The target is a DUF2490 domain-containing protein from Sphingobium nicotianae. Its binding site lies mostly on beta strands, where hydrophobic side chains sit alongside polar and charged ones.

Target sequence: MALLCVSTRAAAHDEDVELWLGQSLSHRIDGGTSISLDLSERLREARVGGDQYLGRITLTRRIAPGVEIALGASAATNGGIGEIRPEQAIILTRGVLAVRSRLEERMIDGVADTSYRLRERLALNLPLDARARWVLIASGEAFFALNRTRPSDVTGFNTLRTQLGVRHAFTPALSLTALYQRQQAVRPGRADSVAHIPLLSIGWTL

The starting design is a 72-residue helical minibinder: FSEEVQEVIETYLRYAADVLSGRATPEAEAELMERTRRAARHAAERGDLEEVLLTLAFLIFTPFLGRIADAS

This is the structural model for those sequences.
């Protein structure tokens, strides 16, 4: 209710429609360790920065029941500006719920200081059938800028990303995820920006 | 899966490997797209909704691989 009320009460949002396409590849190295590669193509209008591409590699290790740590790095282009981003996360999973806390050290082209960002995600992955070939996905993720490195930065909580959709497993190794994603970001002295983002992702598990 | 869809999956994976190794061609992309369209039509004629969904996904993701190949 509160998220819906937030979206309906903001009268002068700067609104945008995007399409995100993702591909992921994951491989279990041993019983508790996996590696993944994620690619994202983000089709955006020129007025909001144009197309964005991101690649991420992640090493994830289970350290206790329902507890994983992850180390990784991503590279992105955003409106012609490059960024390299080492990342560290803790993931707690209990039943259909998962929480991820991720810290990012963003090295953005043309910016002298490293930008630190914390991301807190709560996700629901609810099997809709006994073999979990269809899974309902719902999530919310809050982004917190921990310092200011650019005049446009808003420190503290500045972005909320929410998702709703389904994942279908065609085989144990091949899945497709279709989501609606909404991203709302605070801007200094301006109306919030809101992006409505259909998202499709194909996943491979080797 | 039908034999035709299994061939689409295998061809997609070969094309993806070619993209990653710098061997992808526009001709290979076009051939994969045509094979996938044919598989989608035949799956629809049989009412096999799962094969329709998968082949439609490959029609979306094959050009994405092609754009990666062009960027590299």
């Amino acid at each position: 209710m509160a998220l819906l009320c937030v979206s309906t009460r903001a009268a002068a949002h700067d609104e945008d429609v995007e399409l995100w396409l993702g591909q992921s590849l994951s491989h279990r190295i041993d019983g508790g360790t996996s590696i993944s590669l994620d690619l994202s193509e983000r089709l955006r209008e020129a007025r909001v920065g144009g197309d964005q591409y991101l690649g991420r590699i992640t090493l994830t290790r289970r350290i206790a029941p329902g507890v994983e740590i992850a180390l990784g790095a991503s590279a992105a282009t955003n409106g012609g500006i490059g960024e390299i981003r080492p990342e560290q996360a803790i993931i707690l999973t209990r039943g259909v719920l998962a929480v991820r806390s991720r810290l990012e050290e963003r090295m953005i082209d043309g910016v002298a200081d490293t930008s630190y960002r914390l991301r807190e995600r709560l996700a629901l992955n609810l099997p809709l059938d006994a073999r979990a070939r269809w899974v309902l996905i719902a999530s919310g993720e809050a982004f917190f800028a921990l310092n200011r490195t650019r005049p446009s930065d808003v420190t503290g909580f500045n972005t909320l990303r929410t998702q709703l959709g389904v994942r279908h497993a065609f085989t144990p190794a091949l899945s497709l995820t279709a989501l609606y994603q909404r991203q709302q970001a605070v801007r200094p002295g301006r109306a919030d920006s809101v992006a409505h983002i259909p998202l499709l992702s194909i996943g491979w598990t080797l | 899966f039908s034999e035709e869809v299994q061939e689409v999956i295998e061809t997609y994976l070969r094309y993806a490997a070619d993209v990653l190794s710098g061997r992808a061609t526009p001709e290979a992309e076009a051939e994969l797209m045509e094979r996938t369209r044919r598989a989608a039509r035949h799956a629809a004629e049989r009412g096999d909704l799962e094969e329709v969904l998968l082949t439609l996904a490959f029609l979306i993701f094959t050009p994405f691989l092609g754009r990666i190949a062009d960027a590299s």

Every structure here is predicted, and every binding outcome is computed from those structures rather than measured.

The binder's third helix makes most of the starting interface, from E50 beside target R133 to R67 beside target E41, while helix 1 reaches target Q23 and W204. Each variant is built on and compared with the reference, the best design so far.

Q: What does L65V, in helix 3, do?

A: Predicted binding is reduced. Leucine rests against target Q23, whereas the valine variant cannot be placed reliably. Valine is shorter and less suited to a helix, and either property could matter.

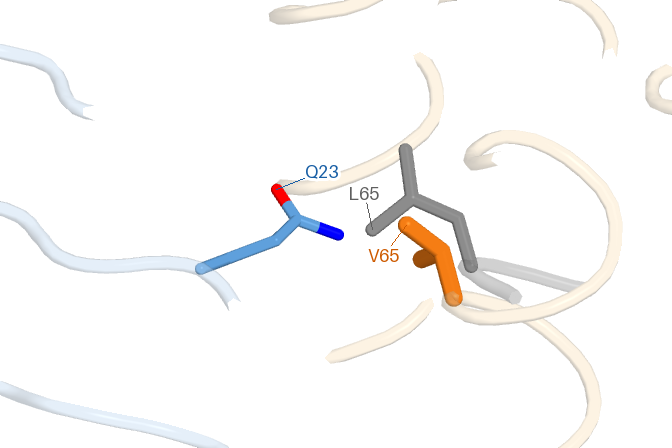
L65V beside target Q23, with the old side chain in gray, the new one in orange and the target in blue. In every panel, a dashed line is a polar contact in that particular model; only those that persist from model to model count as bonds in the text.

Q: How does the same swap fare earlier in that helix, as L53V?

A: The predicted effect is strongly negative. L53 lies against target F170 and L176, and with valine no dependable binding arrangement emerges. This hydrophobic patch may need leucine's reach.

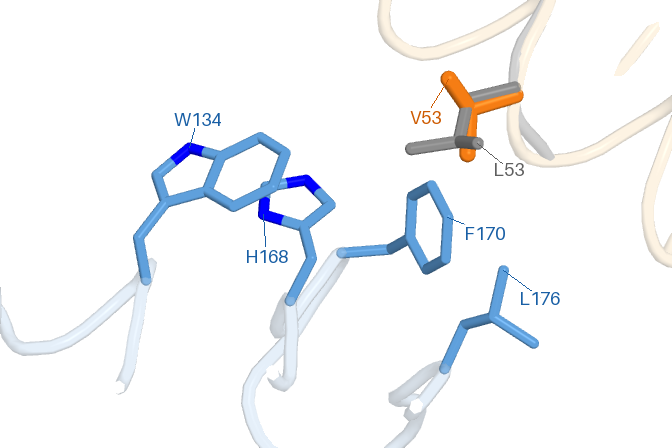
L53V laid onto the earlier design's pose, with target W134, H168, F170 and L176.

Q: What about A71L, at the end of helix 3?

A: Predicted binding is improved, and this becomes the reference. Alanine has no steady partner, but leucine reaches target Y53. Covering part of that aromatic ring probably extends the interface.

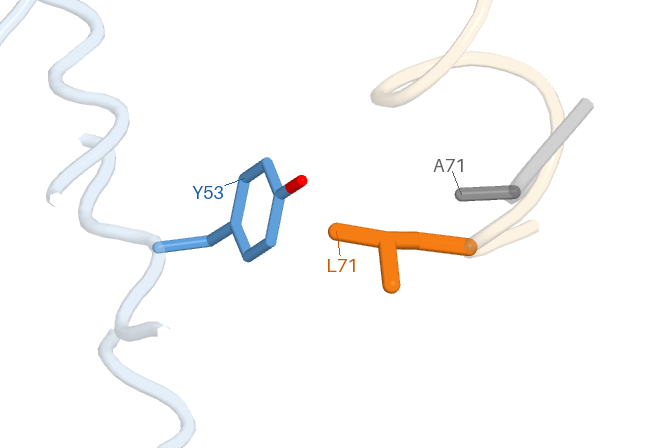
A71L with target Y53.

Q: What happens with F1W+R67E?

A: The pair is expected to hurt badly. In the reference, F1 in the N-terminal loop touches target F170 and T171, while R67 lies against target Y53 and forms a salt bridge with target E41. The variant's placement is uncertain. Repulsion between glutamates is plausible, but so is a poor fit for the bulkier tryptophan.

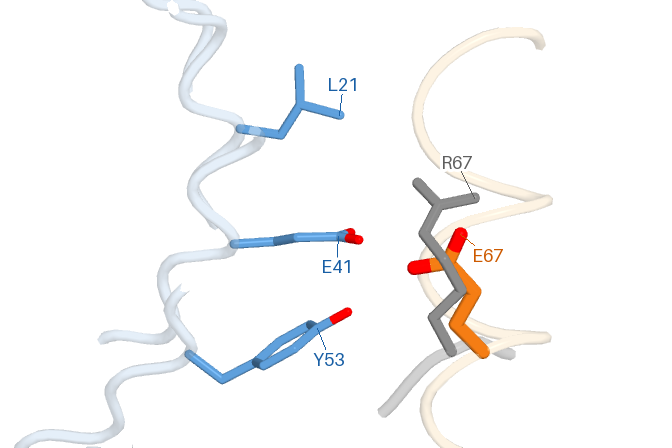
R67E with target L21, E41 and Y53.

Q: How does F64M, in helix 3, turn out?

A: Predicted binding is greatly improved, and the change is kept. Phenylalanine contacts target L21, G22, Q23, L39, S40 and E41, and methionine retains all but S40. No new partner explains the gain, though a flexible chain may fit this partly polar surface better than a rigid ring.

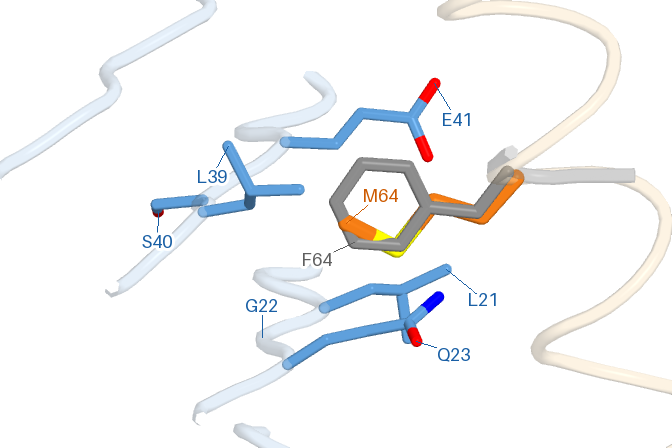
F64M with target L21, G22, Q23, L39, S40 and E41.

Q: What comes of L54F, also in helix 3?

A: Predicted binding is sharply reduced. Leucine nestles against target F170 and L174, while the phenylalanine variant has no trustworthy placement. The ring may be too bulky for that space.

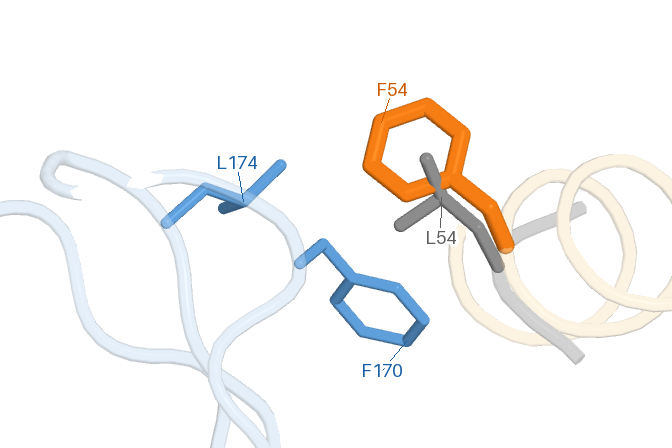
L54F with target F170 and L174.

Q: And the combination E50D+L54F?

A: The predicted effect is strongly negative. D50 keeps a hydrogen bond to target H168 and contact with F170, but loses the salt bridge to R133. F54 meets the same partners as leucine. Elsewhere, binder L53 leaves target L176 and binder I60 gains target L200. Given its result alone, L54F is the likelier cause.

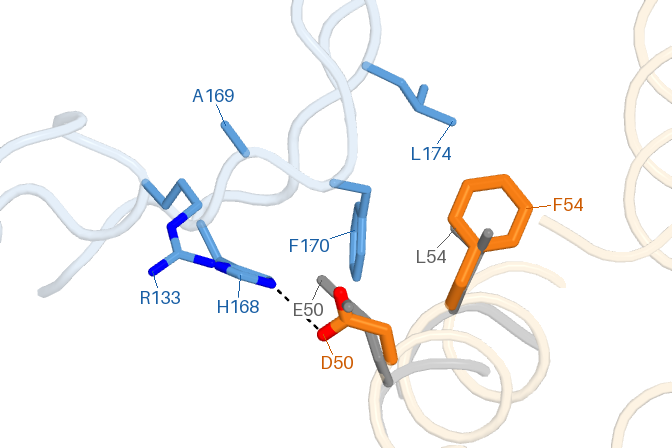
E50D+L54F with target R133, H168, A169, F170 and L174.

Q: What does E29Q+E50D do?

A: It is expected to help, and both changes join the reference. Position 29, in helix 2, has no steady target contact either way. The shorter D50 preserves glutamate's interactions with target R133, H168 and F170, salt bridge included. The contacts do not explain the gain, and neither change can claim it alone.

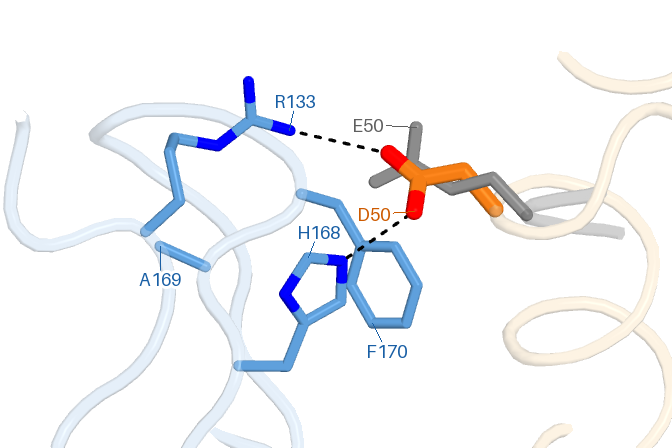
E50D with target R133, H168, A169 and F170.

Q: How does L53V+F58H, both in helix 3, compare?

A: Predicted binding is greatly reduced. V53 keeps target F170 but loses L176, and H58 keeps target W204 but loses I202. Binder D50 also loses its salt bridge, although binder I9 and L65 pick up target L174 and Q23, respectively. Thinner hydrophobic packing is a plausible cause, but L53V is damaging alone, so histidine's share is unknown.

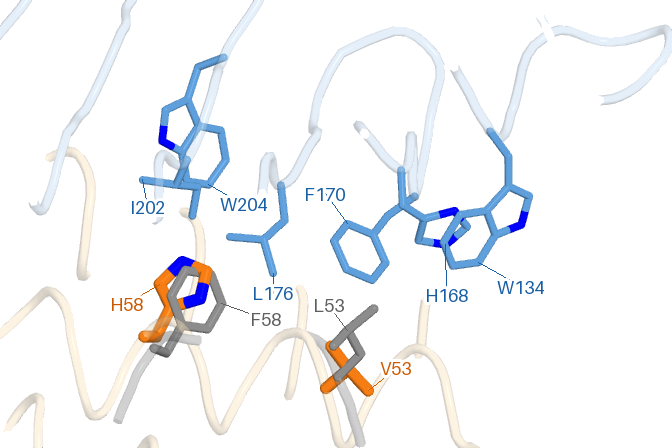
L53V+F58H with target W134, H168, F170, L176, I202 and W204.

Q: What about Q6E, in helix 1?

A: Predicted binding is essentially unchanged, so the reference stays. Neither side chain steadily touches the target, which probably leaves the added charge little to act on.

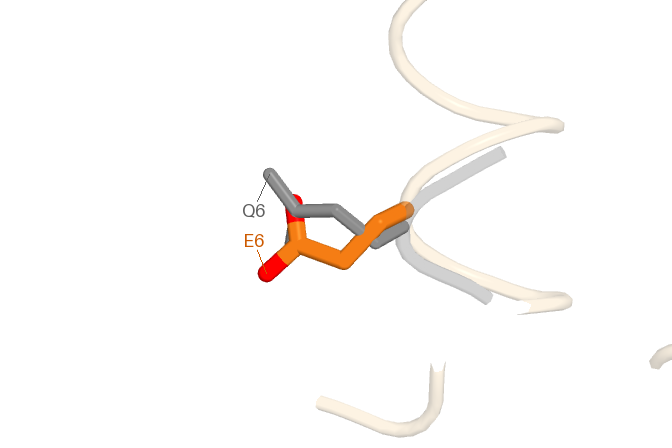
Q6E, with no target residue close enough to be drawn.

Q: What happens with L13I+F61Y, in helices 1 and 3?

A: The predicted effect is about neutral, and neither change is kept. Isoleucine touches target W204 as leucine does. Tyrosine retains phenylalanine's partners and adds hydrogen bonds to the target backbone at G22, L200, S201 and I202. Meanwhile, binder L53 loses target L176 and binder M64 loses target Q23. The new bonds may only repay the cost of taking a hydroxyl out of water.

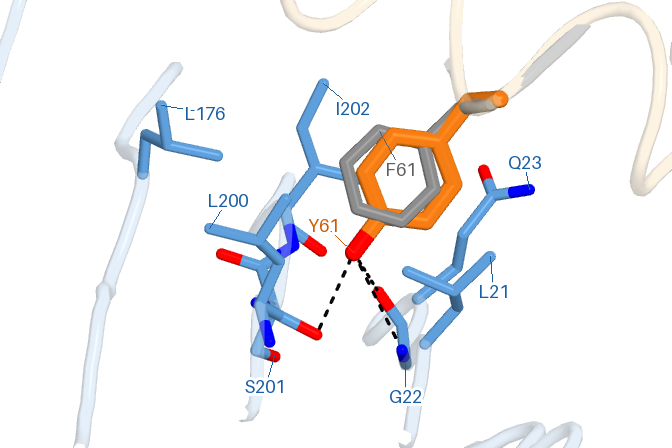
F61Y with target L21, G22, Q23, L176, L200, S201 and I202.

Q: How does I68M, late in helix 3, fare?

A: It leaves predicted binding about the same, and I68 stays. Isoleucine leans on target Y53, and methionine reaches L39 as well. Restraining the more flexible chain may offset that extra contact.

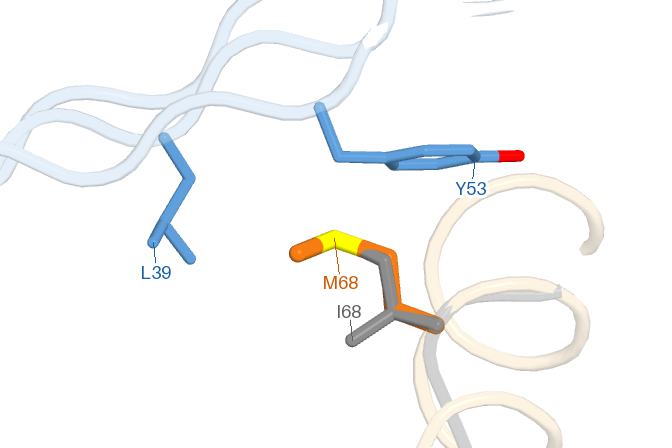
I68M with target L39 and Y53.

Q: What comes of F1M+T36S+T55S+P63G?

A: The predicted effect is positive, and all four changes are carried forward. M1 only grazes target T171, giving up phenylalanine's packing there and on F170. Position 36 in helix 2 and positions 55 and 63 in helix 3 have no steady target partners before or after. Binder F61 gains target G22, while binder L53 loses target L176. Removing proline might relax helix 3, but no variant tests that alone.

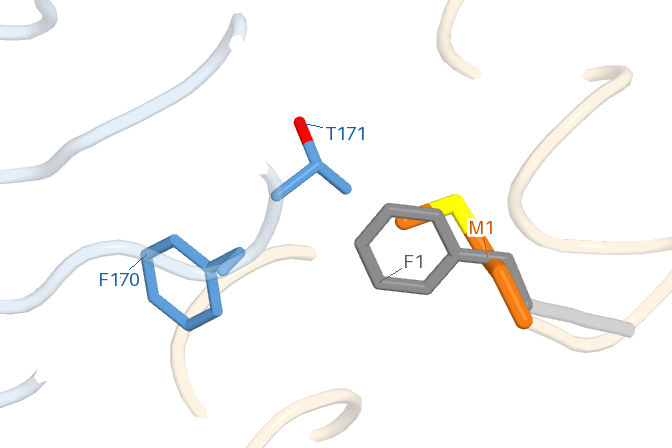
F1M with target F170 and T171.

Q: What does F61L do?

A: It is expected to hurt considerably. Phenylalanine spans target L21, G22, Q23, L200, S201 and I202, of which leucine reaches only Q23 and I202. Target Q23 also gains packing from binder Y12 and loses it from M64. Since tyrosine is tolerated here, a broad aromatic ring seems important for bridging these strands.

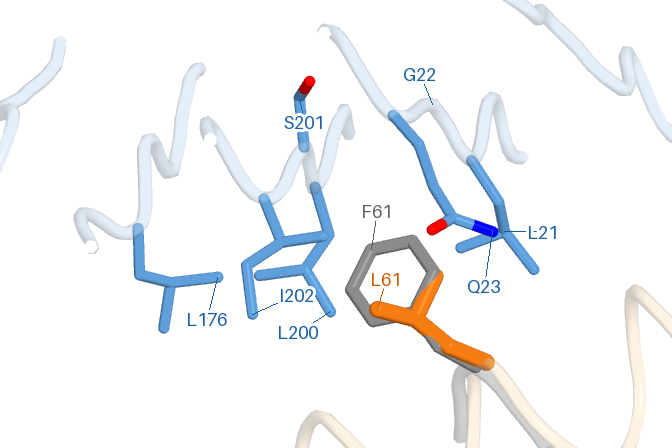
F61L with target L21, G22, Q23, L176, L200, S201 and I202.

Q: How does I9L+F61Y compare?

A: Predicted binding is roughly unchanged, and the reference stands. Position 9, in helix 1, touches target W204 with either side chain. Y61 again hydrogen-bonds to the target backbone, while binder F58 loses target I202 and binder M64 loses target Q23. The gains and losses may cancel.

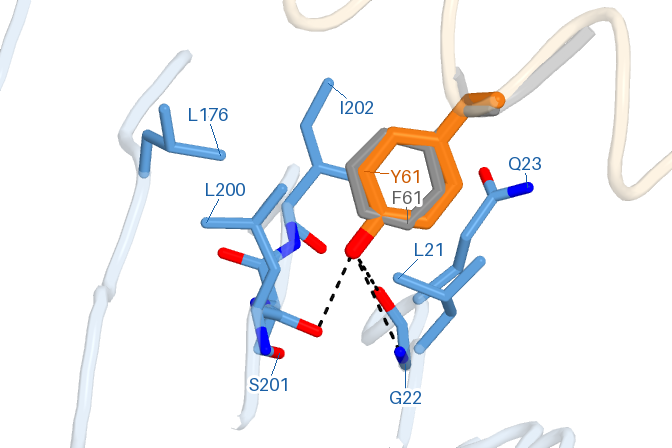
F61Y with target L21, G22, Q23, L176, L200, S201 and I202.

Q: What about Y12Q, in helix 1?

A: The predicted effect is negative. Glutamine still touches target W204 but lacks tyrosine's hydrogen bond to target Q23. Helix 3 contacts shift too: L53 and F61 gain target L176, M64 gains target S40, I60 loses target L200, and F61 loses target G22. Tyrosine's long, rigid side chain may help hold the binder in position.

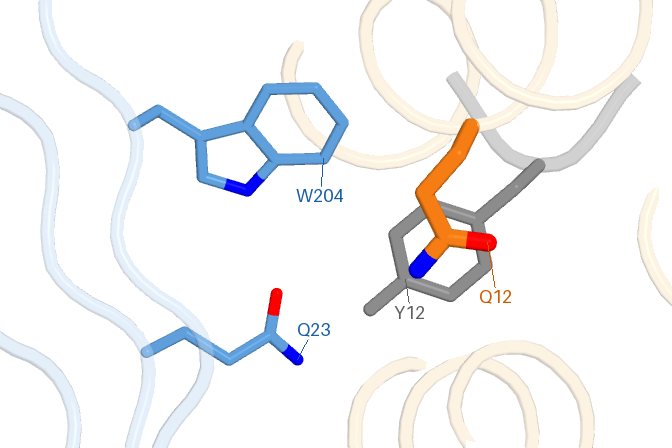
Y12Q with target Q23 and W204.

The best design overall carries F1M+E29Q+T36S+E50D+T55S+P63G+F64M+A71L. Its predicted binding is greatly improved over the start, and its interface is modelled with confidence.

Final sequence: MSEEVQEVIETYLRYAADVLSGRATPEAQAELMERSRRAARHAAERGDLDEVLLSLAFLIFTGMLGRIADLS

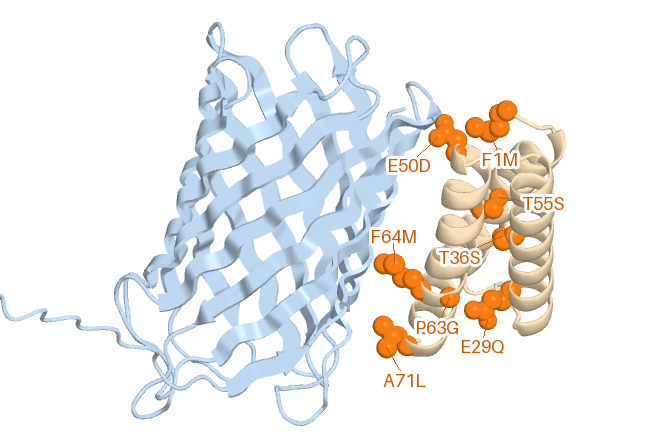
The whole final complex, with the target in pale blue, the binder in pale orange and side chains that differ from the start as orange spheres.

So what does this target want? The predictions favor a helix that lays closely fitted hydrophobic side chains across its strands. At the center, binder position 61 calls for an aromatic ring, phenylalanine or tyrosine, between target L21 and I202. Position 64 does much better with methionine than with phenylalanine. Leucines at 53 and 54 suit the patch around target F170, and another at 71 extends the interface over target Y53.

Around that core, the favored design covers target W204 with I9, Y12, L13 and F58, and Y12 also hydrogen-bonds to target Q23. It keeps an acidic residue at 50 facing target H168 and arginine at 67 facing target E41, though neither position is tested alone.

The predictions argue against valine at binder positions 53 or 65, phenylalanine at 54, leucine at 61 and glutamine at 12. F1W, R67E and F58H are suspect, but appear only in combinations. Extra contacts or hydrogen bonds do not by themselves improve predicted binding, and how well each side chain fits appears to matter more.